Client: The target is a GIY-YIG domain-containing protein from Alteromonadaceae.

Target sequence: MAKSITAKGGNTHQRNTNNHWYLYLVENKLGQIYTGITTDPLRRIAQHRGELAGGAKALKGKAPLSYRAIFEVENKSQAAKLECAVKRLSRQQKNAIISKGKLGERHCIKTQFQSKTA

Starting nanobody, numbered sequentially: QVQLVESGGGLVQAGGSLKVSCAASGRSISEYSVAWFRQAPGKEREFVSGINVFDFTKYADSVKGRFTISRDNTKNTVSLQMDSLKPEDTAVYYCAASRDKAKVSEDPSKYDYWGQGTQVTVSS

Computed backbone of the complex, before any changes:
């Protein structure tokens, strides 16, 4: 019950009973950092890449896009508050979050959402 | 709605060390940016140090390298370790909290919640 979940093998689409929220930092080809939140980081970056509708205007046409950090957040309200706070951090502070892989006590989980080549 | 109580003040000789702590109740300290201010008799309240919810810190020039601010969310506290104390550090030390999670302001008017202060006296 407490352990989990390193092996999220190719599952069918399951509805989570507690819609998990994520805060993410995306880097565009120009090295600019975009902060956002989502329930589905794989869908969200596809939207930002123009592969699906609904990407942020600030990211259109600026591929390649890569996640530099992703953090799990317990609900939408907390995610929105953290998004607002992170957007007001300096570039140096955002870089520190990325390099340390930490947002306060949260650890970065971006590797769970990255495709492996081959 | 957060209540703040400072502790740990006292009398110390110049060159000594002291740790003051700010205990929060009613809400988690992790929700706030927290700063220490101090006020000596006849002087304006001045910024000493602050820490945001992501543990980014800021220090007044007069205390850099001597003071260290830290947050302990498990104990619901923010602490200020003060080393190499000087008579000029004599003041009432106040902790203050702001709902601005990212910015540590040097302006006391940006803080909504205040403790009652703890006296630090540094003798020659």
């Amino acid at each position: 019950m407490a352990k989990s979940i390193t092996a999220k093998g190719g599952n069918t689409h399951q509805r989570n009973t507690n819609n998990h929220w994520y805060l993410y930092l995306v880097e565009n080809k120009l090295g600019q950092i975009y902060t956002g939140i989502t329930t589905d980081p794989l869908r969200r970056i596809a939207q930002h890449r123009g592969e699906l509708a609904g990407g942020a205007k600030a990211l259109k046409g600026k591929a390649p896009l890569s996640y530099r950090a992703i953090f799990e957040v317990e609900n939408k309200s907390q995610a929105a508050k953290l998004e607002c706070a992170v957007k007001r951090l300096s570039r140096q502070q955002k870089n520190a979050i990325i390099s340390k892989g930490k947002l306060g006590e949260r650890h970065c989980i971006k590797t769970q959402f990255q495709s492996k080549t081959a | 709605q957060v209540q703040l109580v400072e502790s740990g003040g006292g009398l110390v000789q110049a060159g000594g060390s002291l740790k003051v702590s700010c205990a929060a109740s009613g809400r988690s300290i992790s929700e706030y940016s927290v700063a220490w201010f101090r006020q000596a008799p006849g002087k304006e309240r001045e910024f000493v140090s602050g820490i945001n919810v992501f543990d980014f810190t800021k220090y007044a020039d007069s205390v850099k390298g001597r003071f260290t601010i830290s947050r302990d969310n498990t104990k619901n506290t923010v602490s200020l370790q003060m080393d190499s104390l000087k008579p000029e550090d004599t003041a009432v030390y106040y902790c203050a909290a702001s709902r601005d999670k990212a910015k540590v302001s040097e302006d006391p008017s940006k803080y909504d919640y205040w403790g009652q202060g703890t006296q630090v006296t540094v003798s020659s």

Consultant: Every structure and binding outcome here is computed rather than measured.

Client: Categorise E31N: affinity-enhancing, affinity-reducing or affinity-neutral?

Consultant: Predicted to be about neutral. Neither Glu31 nor Asn31, in the binder's CDR1, makes steady contact with the target. The starting design remains the running best.

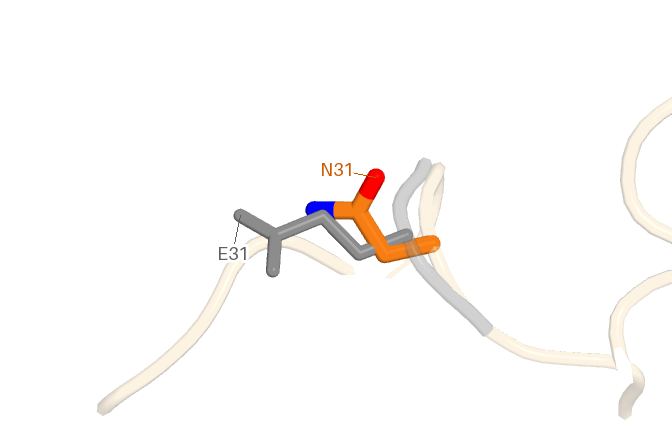
E31N, with the old side chain gray and the new one orange; target residues, blue in the close-ups, are too distant to appear here. Here and below, any dashes link polar atoms that lie close in one sampled model; the description keeps to bonds found in a majority of the models.

Client: True or false: F56Y would cost the binder some binding.

Consultant: True, a large predicted loss. Phe56 in CDR2 rests against the target's Leu89, Gln93, Ala96 and Ile97, while the tyrosine variant has no reliable pose. This mostly nonpolar patch may not accommodate an added hydroxyl.

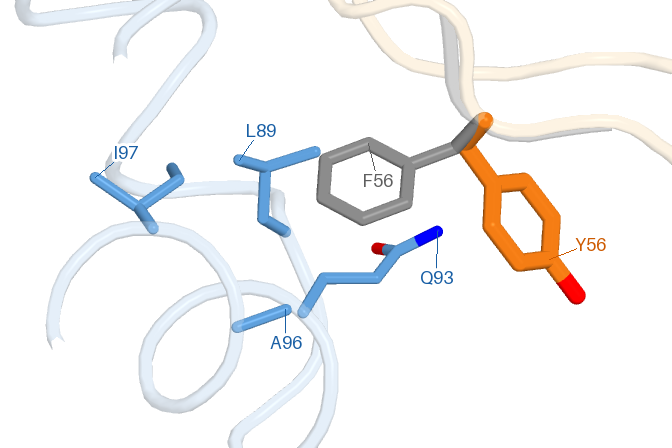
F56Y overlaid on the earlier pose, with target Leu89, Gln93, Ala96 and Ile97.

Client: How does F56T affect the bound state?

Consultant: The modelled complex is greatly destabilised, and its arrangement becomes uncertain. Threonine is probably too short and polar to cover the phenyl ring's patch.

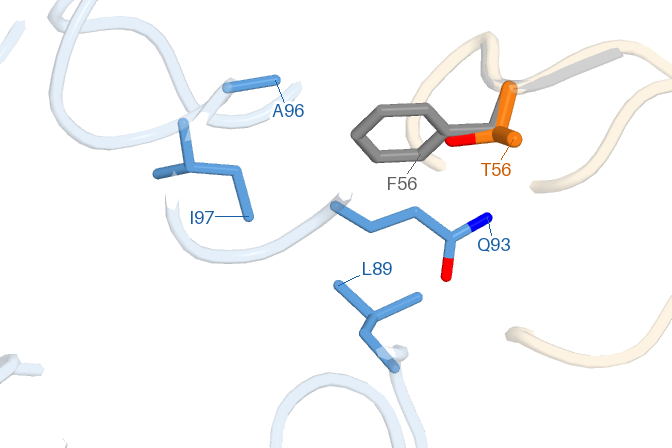
F56T overlaid on the earlier pose, beside target Leu89, Gln93, Ala96 and Ile97.

Client: Weaker or stronger with D100R?

Consultant: Much weaker, by prediction. Asp100 in CDR3 forms a salt bridge with the target's Arg88. Arginine would replace that attraction with repulsion, which may explain why no dependable pose emerges.

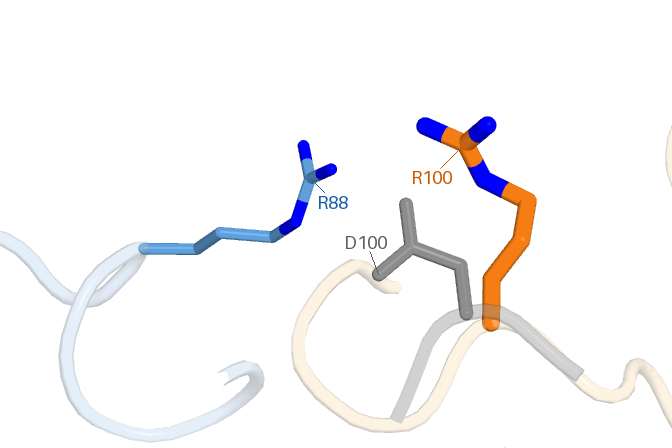
D100R with target Arg88.

Client: If we make F56L, do we lose affinity?

Consultant: Yes, predicted affinity falls sharply, and the binder cannot be placed with confidence. Leucine is nonpolar too, so the site seems to need phenylalanine's broad, flat shape as well.

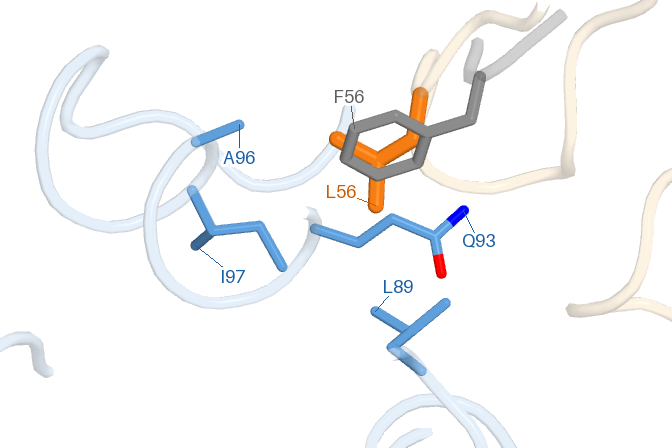
F56L with target Leu89, Gln93, Ala96 and Ile97.

Client: Which category fits F54D?

Consultant: Strongly affinity-reducing in the prediction, with no trustworthy pose. Phe54 in CDR2 nestles among the target's Leu82, Ala85, Val86, Leu89 and Leu103. Burying a carboxylate among those hydrocarbon side chains is likely costly.

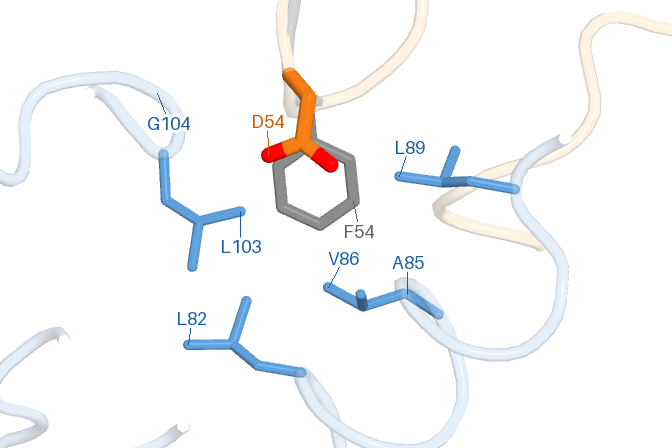
F54D overlaid on the earlier pose, with target Leu82, Ala85, Val86, Leu89 and Leu103.

Client: True or false: F54L/F56R/A102Y would cost binding.

Consultant: True, predicted binding drops steeply and the pose is unresolved. Both CDR2 rings go, and CDR3's Ala102, which touches the target's Arg88, becomes bulky. This round cannot apportion the blame.

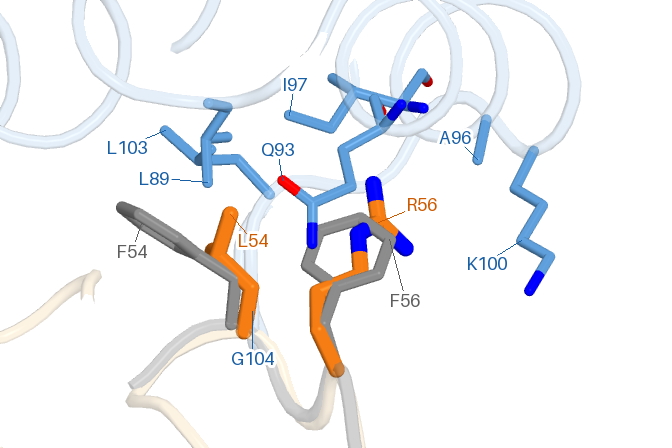
F54L/F56R overlaid on the earlier pose, near target Leu89, Gln93, Ala96, Ile97 and Leu103.

Client: What does A102Y alone do to the bound state?

Consultant: It is predicted to destabilise it severely, again leaving no reliable pose. The space alanine occupies beside the target's Arg88 is probably too tight for tyrosine.

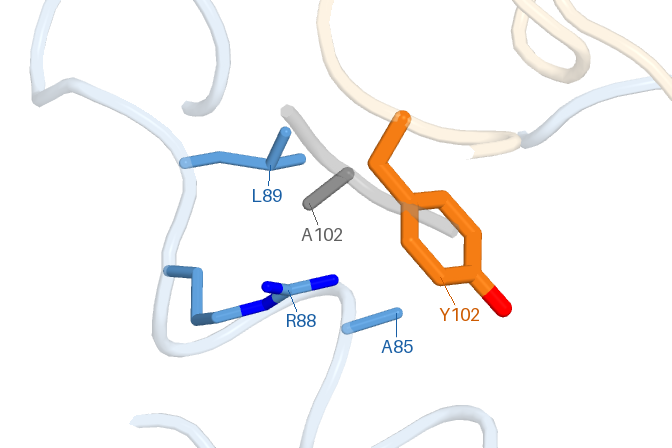
A102Y with target Ala85, Arg88 and Leu89.

Client: Is the binder weaker or stronger with K101M?

Consultant: Much stronger, as modelled. Lys101 in CDR3 lies against the target's Ala85, and so does Met101, so the contacts alone don't explain the gain. Plausibly, an uncharged chain is easier to bury there and avoids repulsion from the target's nearby Lys81. This becomes the running best.

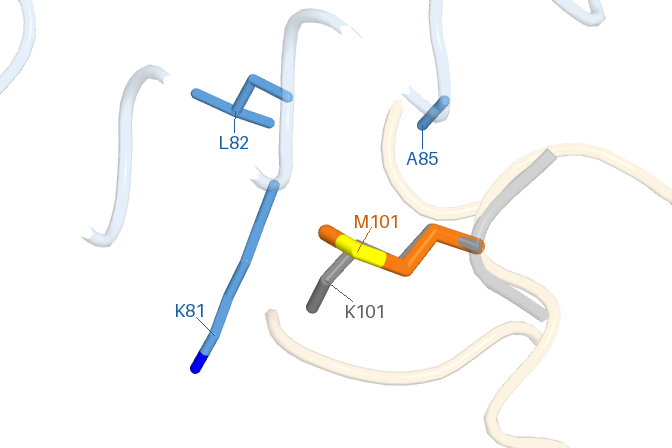
K101M with target Lys81, Leu82 and Ala85.

Client: Do we lose affinity with D55G/A102V/D112E?

Consultant: No, we are predicted to gain it. In the running best, Ala102 touches only the target's Ala85, whereas Val102 also reaches Arg88 and Leu89. Binder positions 55 in CDR2 and 112 in CDR3 make no steady contact before or after. Valine's fuller packing is a plausible cause, though it isn't tested alone. All three swaps carry forward.

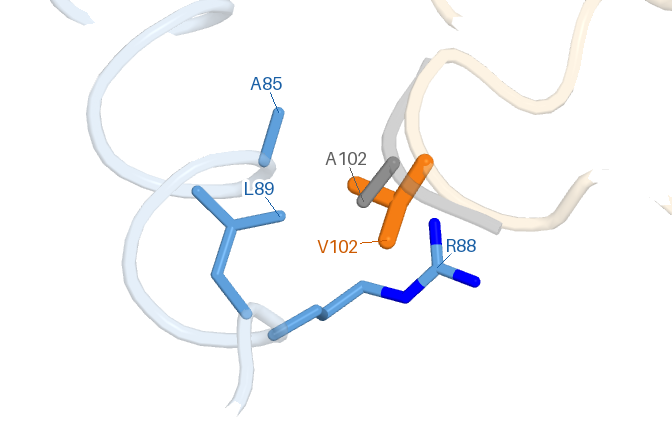
A102V with target Ala85, Arg88 and Leu89.

Client: How would you categorise M101W?

Consultant: Roughly affinity-neutral, by prediction. Tryptophan keeps the contact with the target's Ala85 and adds Lys81 and Leu82, but the binder's Phe54 loses touch with Val86. These changes may cancel out. Met101 stays.

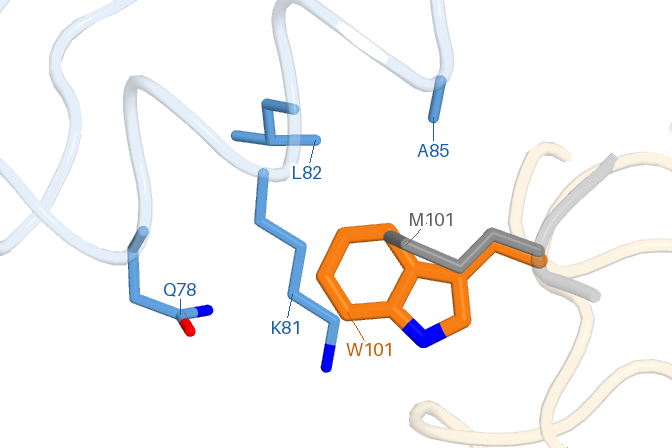
M101W with target Gln78, Lys81, Leu82 and Ala85.

Client: True or false: E31N, made on the current running best, would cost binding.

Consultant: False, it gains predicted binding. Glu31 has no steady partner, but Asn31 now hydrogen-bonds to the target's Gln78. In the binder's framework, Asn73 gains packing and a backbone hydrogen bond with the target's Glu105, although Asp72 also comes near that like charge. The intervening swaps may have shifted the fit enough for asparagine to matter. It joins the running best.

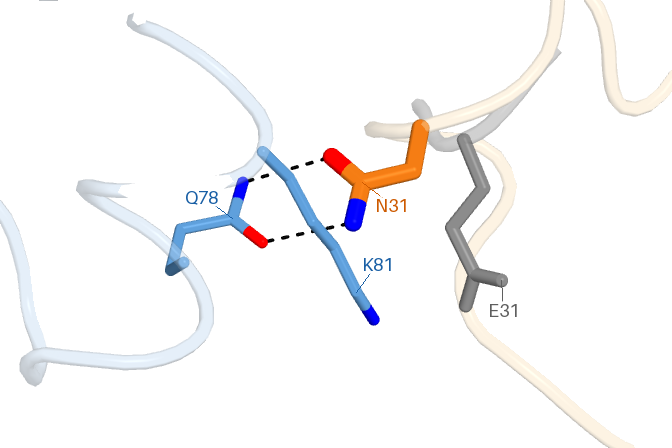
E31N with target Gln78 and Lys81.

Client: How would you characterise the impact of D100Y on the bound state?

Consultant: A large predicted destabilisation. The salt bridge to the target's Arg88 disappears, Tyr100 finds no lasting partner, and the binder's Val102 loses Arg88 too. Together with D100R, this suggests that the negative charge matters.

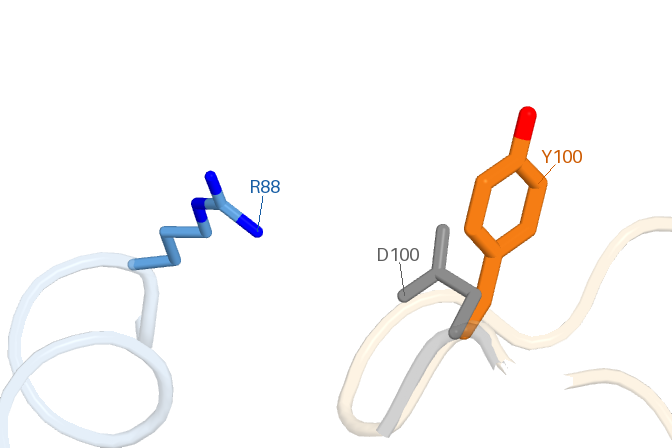
D100Y with target Arg88.

Client: Weaker or stronger with N31G/K58N/V102A?

Consultant: Far weaker, in the prediction. Gly31 loses the hydrogen bond to the target's Gln78, and Ala102 keeps Ala85 but gives up Arg88 and Leu89. The framework also parts from the target's Glu105. Position 58 in CDR2 has no steady contact either way. No single swap can be held responsible.

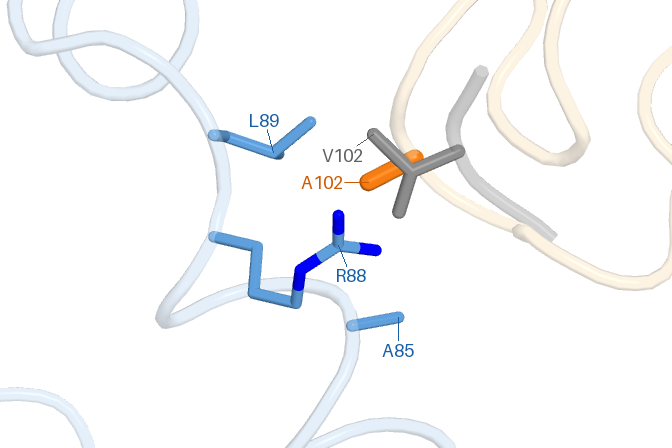
V102A with target Ala85, Arg88 and Leu89.

Client: If we make N31R/F54Y/F56Q, does affinity fall?

Consultant: Yes, it is expected to fall heavily, and no credible pose remains. The asparagine that bonds to the target's Gln78 is gone, and both CDR2 phenylalanines become more polar. That probably suits their nonpolar patches poorly, but the effects can't be separated.

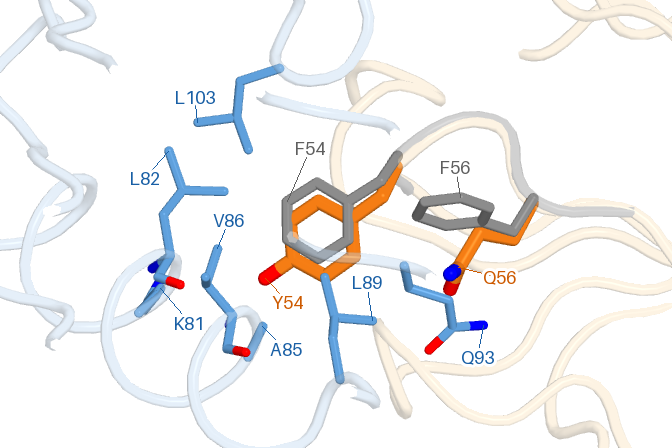
F54Y/F56Q overlaid on the earlier pose, with target Leu82, Ala85, Val86, Leu89, Gln93 and Leu103.

Client: Categorise N31D/F54N/F56D.

Consultant: Predicted to be strongly affinity-reducing, with the binder's placement uncertain. Small polar side chains replace both rings, likely leaving the target's hydrophobic surface poorly covered. Aspartate's own effect opposite the target's Gln78 is unknown.

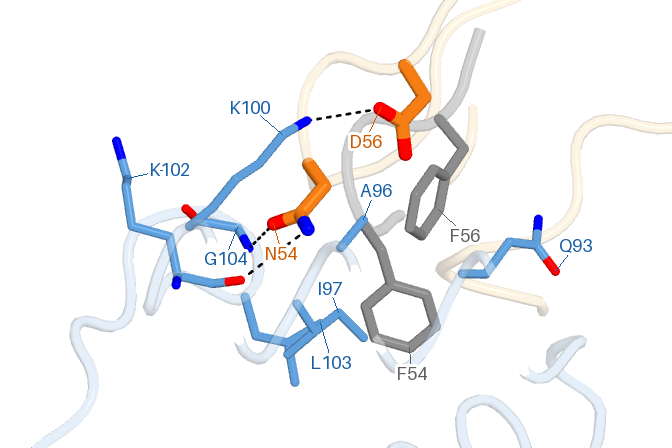
F54N/F56D near target Gln93, Ala96, Ile97 and Leu103.

Client: True or false: N31H would cost binding.

Consultant: True, the predicted loss is large. Histidine only grazes the target's Gln78, where asparagine makes a hydrogen bond. The binder's Asn73 also loses its backbone hydrogen bond to the target's Glu105, and Asp72 moves away from that residue. The ring may disturb the fit along this edge. Asn31 stays.

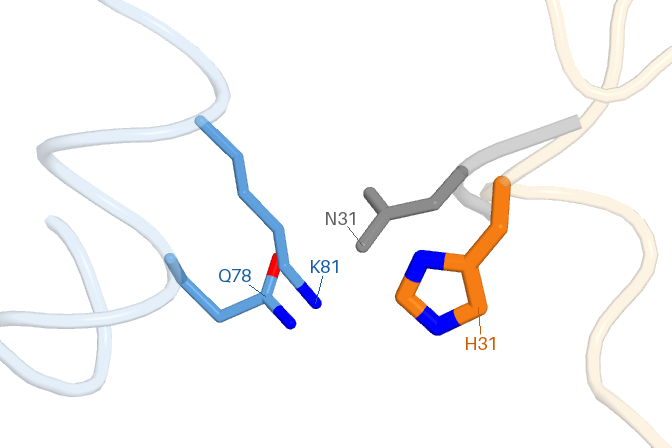
N31H with target Gln78 and Lys81.

Client: Which design is best overall?

Consultant: The one carrying E31N/D55G/K101M/A102V/D112E. It is predicted to bind far better than the start, with a confidently modelled interface.

Final sequence: QVQLVESGGGLVQAGGSLKVSCAASGRSISNYSVAWFRQAPGKEREFVSGINVFGFTKYADSVKGRFTISRDNTKNTVSLQMDSLKPEDTAVYYCAASRDMVKVSEDPSKYEYWGQGTQVTVSS

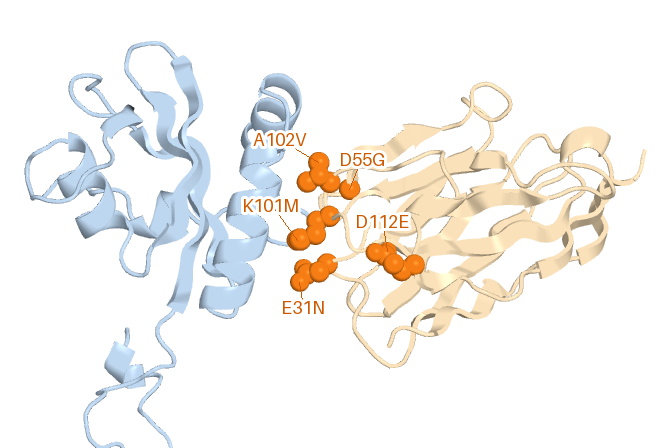
The final complex, with the target pale blue, the binder pale orange and side chains that differ from the start as orange spheres.

Client: What does this target want from a binder?

Consultant: The predictions favor phenylalanines at binder positions 54 and 56, covering the largely nonpolar helical surface from the target's Leu82 to Ile97, along with Leu103. In CDR3, they favor Asp100 to pair with the target's Arg88, an uncharged hydrophobic residue at 101 over Ala85, and a compact one such as valine at 102. At 101, methionine suffices and tryptophan offers no clear advantage. With the other retained swaps present, they favor Asn31 bonding to the target's Gln78, accompanied by framework Asn73 meeting Glu105.

They argue against charge at 54, even conservative replacements at 56, losing the acid at 100, lysine at 101, tyrosine's bulk at 102 and histidine at 31.